A helical minibinder on the loops of an archaeal methyltransferase

The surface that this binder covers is built mostly from loops, with a short stretch of helix and a few strand residues alongside. It presents phenylalanines, prolines and leucines, interspersed with charged side chains and exposed backbone. It belongs to a methyltransferase from a Thermoplasmatota archaeon, and the sequence given here may be a single domain of that protein. The binder is a miniprotein of 63 residues. All structures are predicted, and every binding outcome is inferred from them rather than measured.

Target sequence: MKVKRELDIEVHEGVYEPSDDTYLLLDIIQLEGQKEILEIGCGSGIISLHCSAQGCNVLSVDRDEKALKNTKINAKKNNLDISVRKSHLFSNINKDDWNIIIFNPPYLPRDEFLSKDDRWDGGKKGDEIIVRFLAKAKDYLKKDGKLFMCYSSLSPKERIKNIIDKRYEIVNFEKKEFFFETLYGLELNKRKR

Starting design: SKEEILEEIKEKAKEILLKERLKELKKEGKDLTKNKLHKINKKIQKKYKKIIDKAEEILKKLE

Predicted complex (target, then binder):
Amino acid sequence: MKVKRELDIEVHEGVYEPSDDTYLLLDIIQLEGQKEILEIGCGSGIISLHCSAQGCNVLSVDRDEKALKNTKINAKKNNLDISVRKSHLFSNINKDDWNIIIFNPPYLPRDEFLSKDDRWDGGKKGDEIIVRFLAKAKDYLKKDGKLFMCYSSLSPKERIKNIIDKRYEIVNFEKKEFFFETLYGLELNKRKR
Amino acid sequence: SKEEILEEIKEKAKEILLKERLKELKKEGKDLTKNKLHKINKKIQKKYKKIIDKAEEILKKLE
Repeated sequence: MKVKRELDIEVHEGVYEPSDDTYLLLDIIQLEGQKEILEIGCGSGIISLHCSAQGCNVLSVDRDEKALKNTKINAKKNNLDISVRKSHLFSNINKDDWNIIIFNPPYLPRDEFLSKDDRWDGGKKGDEIIVRFLAKAKDYLKKDGKLFMCYSSLSPKERIKNIIDKRYEIVNFEKKEFFFETLYGLELNKRKR
Repeated sequence: SKEEILEEIKEKAKEILLKERLKELKKEGKDLTKNKLHKINKKIQKKYKKIIDKAEEILKKLE
């Protein structure tokens, strides 16, 4: 999906600034017709606003009230109707038949990159939120619904790969490589029997 | 060749900057946020570009 430069986006203090992962995800999202779209972790709302500007019906959720306010202000500035709701992943989502679910997760480096101790006893892994999302998201999609998500090479990939292989089908992907990190944007369908 | 010299400079710059990035990540530790990670990444990439631009400028003068 092309970035619309006429959209006026402001980013409030403490809200995630659109970055390479955001634009990678925008690039992979292709919209045909009017879709019912859920964005989890909306931040400034930039992805939701682009979807709404294409004529889609968007619910934008975040666990952080600052993000919800930022998204609502940006929607108003651009004369776009976007519903917002406070939710942690699917915790406050009743509708279960979305056409599209979008998630740019708060991926962080593995604990080994953050610890000063050479021996790791497996602190929190950087993949837990992504695995929980993928485990639940299938139940919130229409039969022919799609997921769009981003993740980073800095996060462990084994559990993410396993759950995708079991429950989904990768129908498209894009990557952006840096010498310190690779970002992945994925388009997933529900796995057929 | 000049291409081989440039590639060696790139590899050394990457090694140095990866160590610097790791130090900055460890400073943040459990306080690391995605925004802070993004700021660190942007700084590291800007430093890398400056090094490579300078190297290319110097190598061009040797022609």

In the starting design, K14, L17, L18 and R21 of the binder's first helix and N41, I44, Q45 and Y48 of its second gather around the target's F178, F179 and F180. Binder L22, L32 and L37 cover the target segment from P109 to L114. Binder K34, N35 and H38 make polar contacts with the stretch from V15 to D21, and K34 also reaches the target's N104 and P105. Each mutant is made from the best design so far and compared with it.

The first mutant changes K to H at position 34 and Y to I at position 48. The predicted effect on binding, judged against the starting design, is a reduction. Binder K34 forms a salt bridge with the target's D21 and hydrogen bonds with N104 and the P105 backbone, while binder Y48 rests on target F179. The mutant cannot be placed reliably, so its contacts are unknown. Histidine is probably too short and too weakly charged to stand in for lysine, but either substitution could be responsible, and neither is kept.

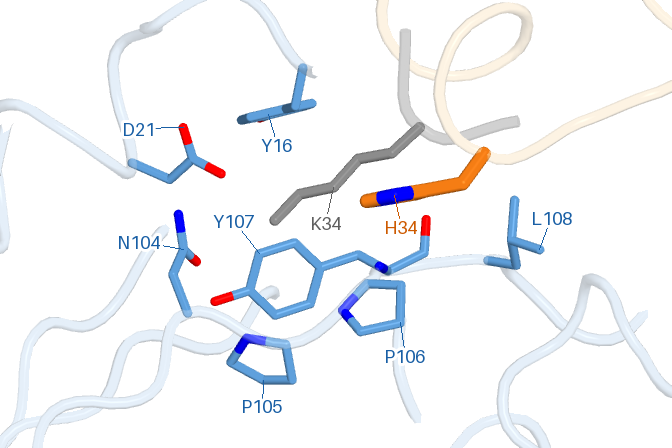
K to H at position 34, with the old side chain in gray, the new one in orange, and target residues including D21, N104 and P105 in blue. Each close-up shows one of several predicted models, with close polar atoms joined by dashes; the description keeps to bonds found in a majority of the models.

Changing K to R at position 26, in the first helix, and G to S at position 29, in the loop after it, leaves the modelled hold on the target about as it was. Before and after, these positions only graze the target between E112 and S115, which suggests that little is at stake there. The starting design stays.

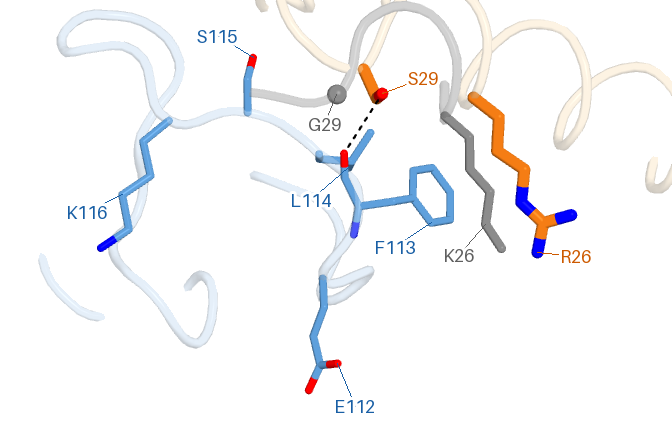
K to R at position 26 and G to S at position 29, beside target residues E112 to K116.

Should H to M at position 38 and K to R at position 42 be adopted, the target is expected to be held more tightly. In the second helix, H38 hydrogen-bonds to the target's S19. Methionine gives up that bond but lies against Y16 and Y107 as well as S19, and its flexible, nonpolar chain plausibly suits those rings. R42 brushes target E17 and S19, where lysine has no lasting contact, and binder I44 gains contact with target F180. The credit cannot be divided, and both substitutions are carried forward.

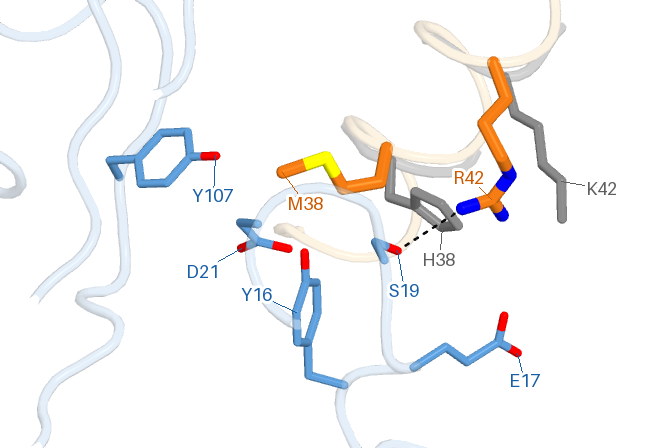
H to M at position 38 and K to R at position 42, with target Y16, E17, S19 and Y107.

After L to D at position 37 and M to H at position 38, the binder is predicted to show a large loss in affinity relative to the best design so far. L37 sits against the target's P109 and M38 against its nearby tyrosines, whereas the mutant has no dependable bound arrangement. A carboxylate is costly to strip of water and may be poorly tolerated beside the proline. The pair is discarded.

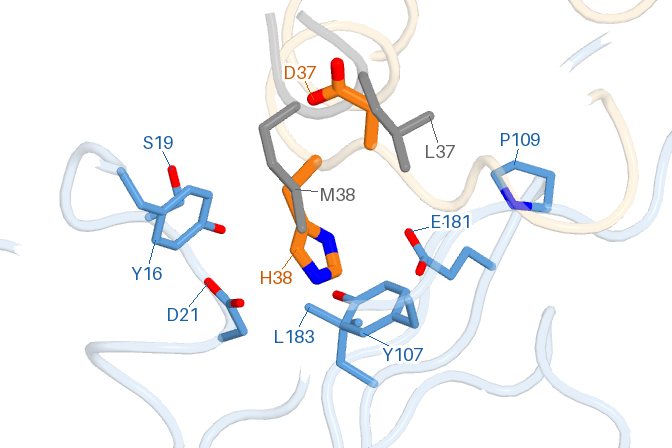
L to D at position 37 and M to H at position 38, overlaid on the earlier design's pose, with target Y16, Y107, P109 and E181.

The computed effect of L to F at position 37, again with M to H at position 38, is roughly neutral. Phenylalanine reaches beyond the target's P109 to L108 and L154, while histidine hydrogen-bonds to Y16 but lacks methionine's contact with Y107. A gain at one position may offset a loss at the other. This mutant differs from the preceding one only at position 37, so the predictions clearly prefer phenylalanine to aspartate there. The best design so far is unchanged.

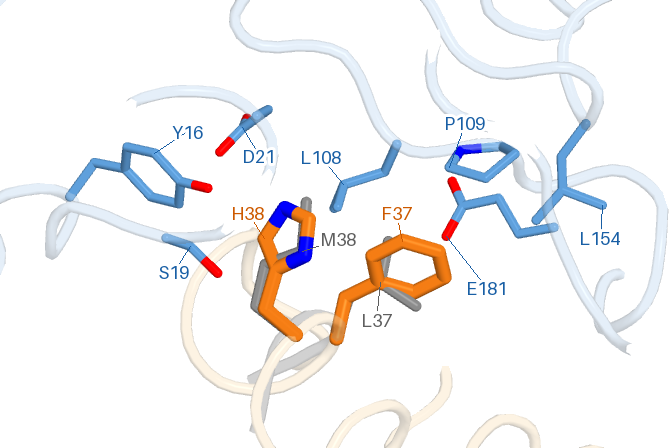
L to F at position 37 and M to H at position 38, with target Y16, S19, L108, P109 and L154.

Changing K to L at position 14 and L to K at position 22, both in the first helix, leaves the predicted hold looser. Position 14 lies on the target's F179 with either side chain. K22 loses the leucine's contact with target F113 and finds no steady partner, and binder I44 parts from target F180. A positive charge may be unwelcome near the target's R110, although the two substitutions are not tested apart. Neither is retained.

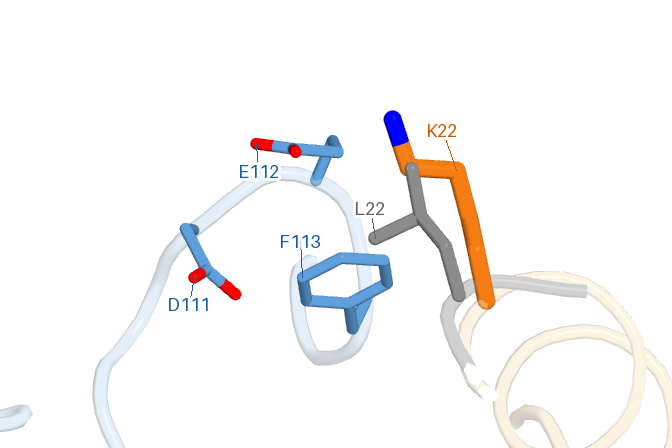
L to K at position 22, with target D111, E112 and F113.

Should Q to R at position 45 be adopted, the target is expected to be held more weakly. This second-helix arginine preserves the glutamine's packing against target F178 and F180 and adds a salt bridge to D20. Elsewhere, binder R42 pairs with target E17, binder K34 meets target P106, and binder L37 shifts from target P109 to Y107. These mostly favorable-looking contacts do not explain the result. Glutamine stays.

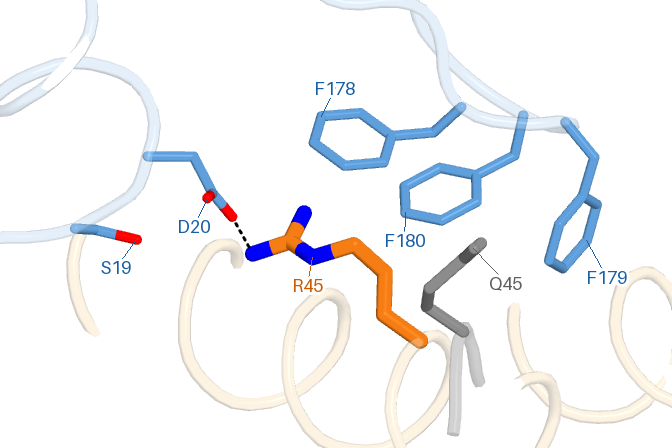
Q to R at position 45, with target D20, F178, F179 and F180.

After N to E at position 41, the binder shows a computed loss in affinity. N41, in the second helix, lies against the target's F180 and hydrogen-bonds to E181. The mutant's position on the target is uncertain, but a likely cause is that glutamate removes a hydrogen-bond donor and brings a negative charge up to another carboxylate. Asparagine is kept.

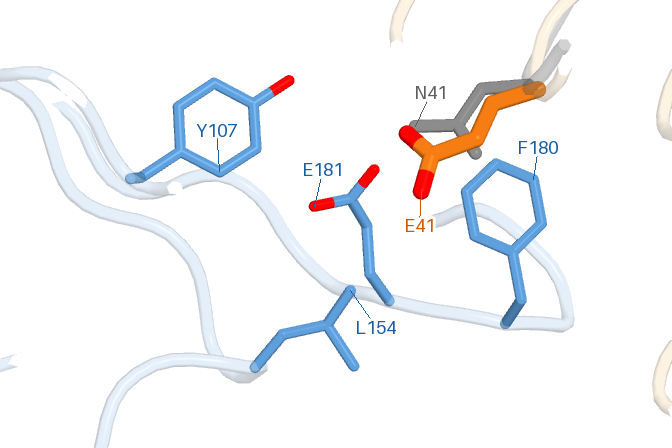
N to E at position 41, with target Y107, L154, F180 and E181.

The predicted effect of L to Y at position 37, judged against the best design so far, is a large improvement. Where leucine meets only the target's P109, tyrosine spreads across L108, P109, F113 and E181, and forms a hydrogen bond with E181. The site seems to suit a ring that covers its nonpolar floor and carries a donor to its acidic edge. Binder L32 also gains target F113, binder Q45 trades contact with target F180 for a bond to the F179 backbone, and binder K34 and M38 release target Y107. Tyrosine is carried forward.

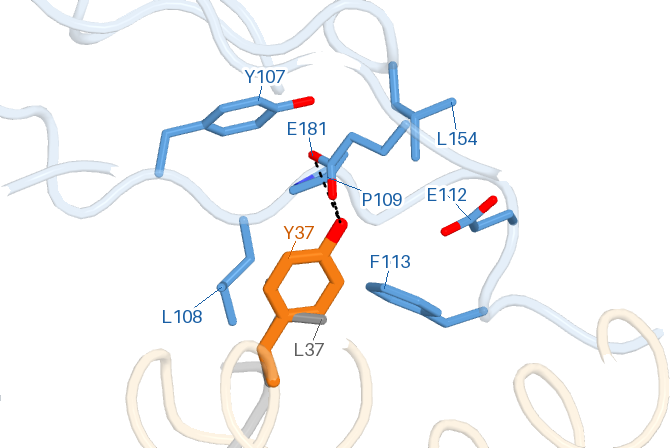
L to Y at position 37, with target L108, P109, F113 and E181.

Changing K to V at position 34 leaves the modelled hold looser. Valine still touches the target's Y16 and L108, but the salt bridge to D21 and the hydrogen bonds to N104 and the P105 backbone disappear, with some rearrangement elsewhere. Since the local packing survives, the lysine's value appears to lie in its charged tip. The substitution is dropped.

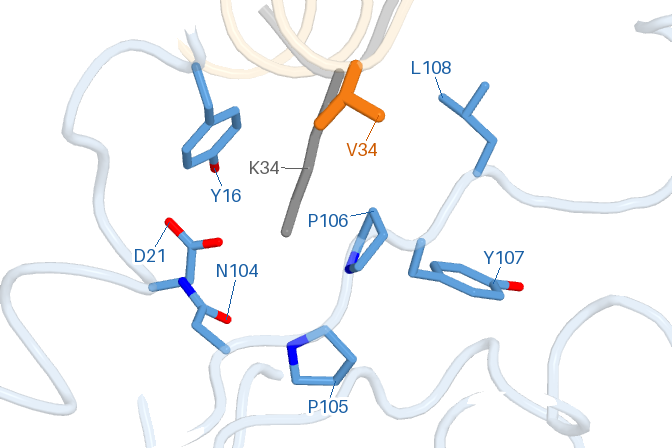
K to V at position 34, with target Y16, D21, N104, P105 and L108.

Should K to F at position 30 be adopted, the target is expected to be held about equally tightly. This loop lysine only skims the target's R119. Phenylalanine settles on target L114, but binder L32 loses target F113, so one nonpolar contact may simply replace another. Lysine remains.

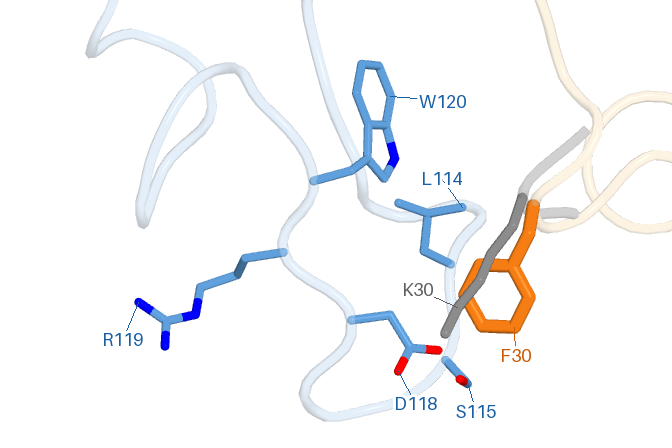
K to F at position 30, with target L114, R119 and W120.

After L to S at position 22 and N to Y at position 41, the binder is predicted to show a large loss in affinity. The substitutions remove the leucine that meets target F113 and the amide that bonds to target E181, and no trustworthy complex emerges. Tyrosine may be too bulky for the space beside F180 and E181, though its share of the loss is not isolated. Both are set aside.

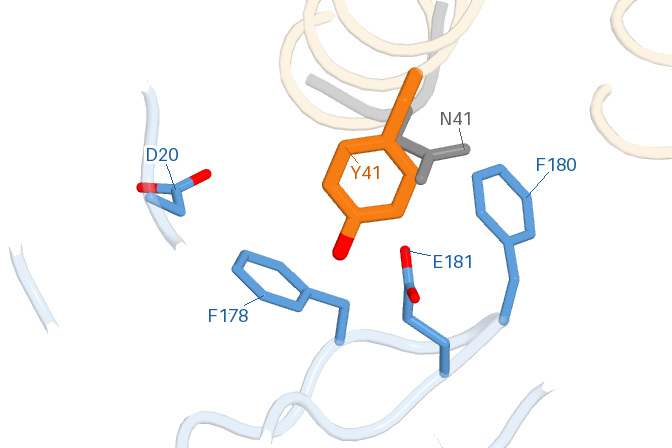
N to Y at position 41, with target D20, F178, F180 and E181.

The computed effect of L to V at position 25 together with N to E at position 35 is a reduction in binding. In the first helix, valine keeps the leucine's contact with target F113. In the second, N35 hydrogen-bonds to the backbone of target V15 and E17 and leans on Y16, whereas glutamate hardly reaches Y16 and makes neither bond. The missing amide is the likelier cause, although valine may contribute. The pair is not kept.

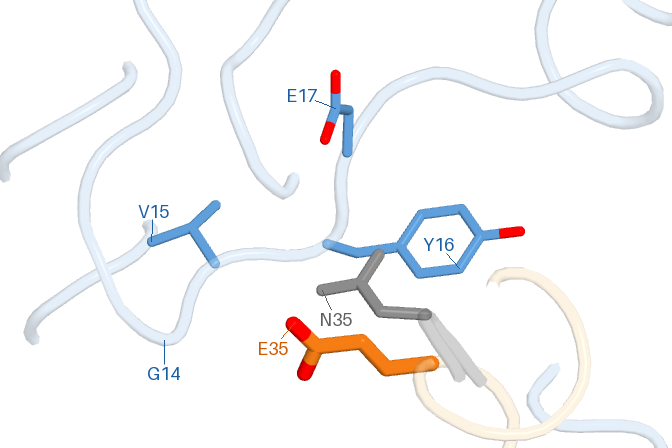
N to E at position 35, with target G14, V15, Y16 and E17.

Changing L to E at position 22 leaves the predicted hold tighter. Glutamate gives up packing against the target's F113 and forms a salt bridge with R110, which apparently outweighs both that loss and the nearby negative charge of target E112. This reading also fits the earlier mutant with lysine here, and suggests that the leucine's packing is dispensable. Glutamate is carried forward.

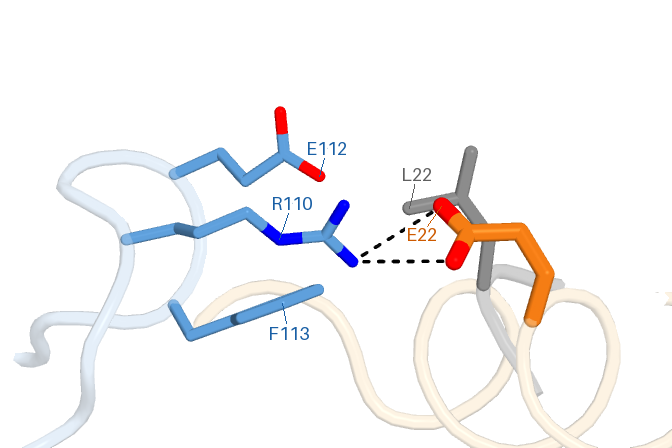
L to E at position 22, with target R110, E112 and F113.

Should L to W at position 32 be adopted, the target is expected to be held far more weakly. The loop leucine fits against target L108 and F113, while tryptophan lies on P109 and F113. Farther off, binder L18 loses target F180 and binder Q45 regains a bond to the F179 backbone. The larger ring may shift the binder's seating, but these changes hardly account for the size of the effect. Leucine stays.

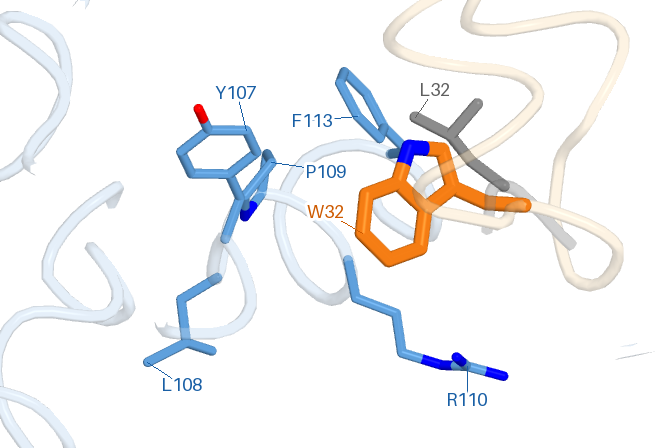
L to W at position 32, with target L108, P109 and F113.

The best design overall carries E22, Y37, M38 and R42. It is predicted to bind far better than the starting design, and its interface is modelled with confidence.

Final design: SKEEILEEIKEKAKEILLKEREKELKKEGKDLTKNKYMKINRKIQKKYKKIIDKAEEILKKLE

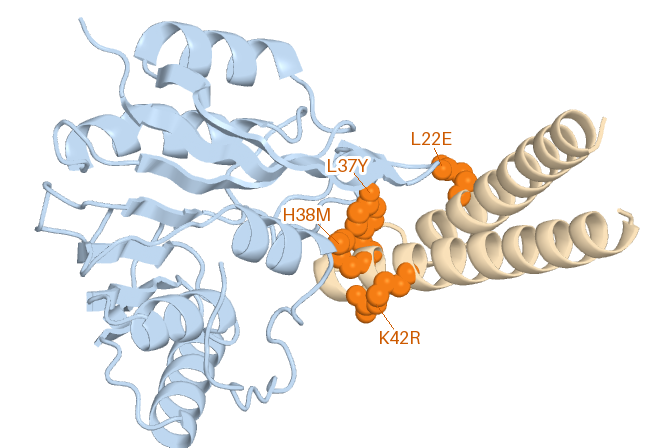
The whole final complex, with the target in pale blue, the binder in pale orange, and side chains that differ from the start as orange spheres.

The predictions favor a binder that encloses the target's F178 to F180 with residues from both helices, including L17, L18, I44 and Y48, and matches the neighboring polar groups closely. They favor lysine at binder position 34 for target D21, asparagine at 35 for the backbone of target V15 and E17, and asparagine at 41 for target E181. Tyrosine at 37, combining broad packing with a hydrogen bond, gives the largest predicted gain from a single substitution. Glutamate at 22 complements target R110, and M38 and R42 are favored as a pair, while the substitutions tried at 26, 29 and 30 matter little. The predictions argue against acidic side chains at 37 and 41, and probably at 35, and against valine at 34, arginine at 45 and tryptophan at 32.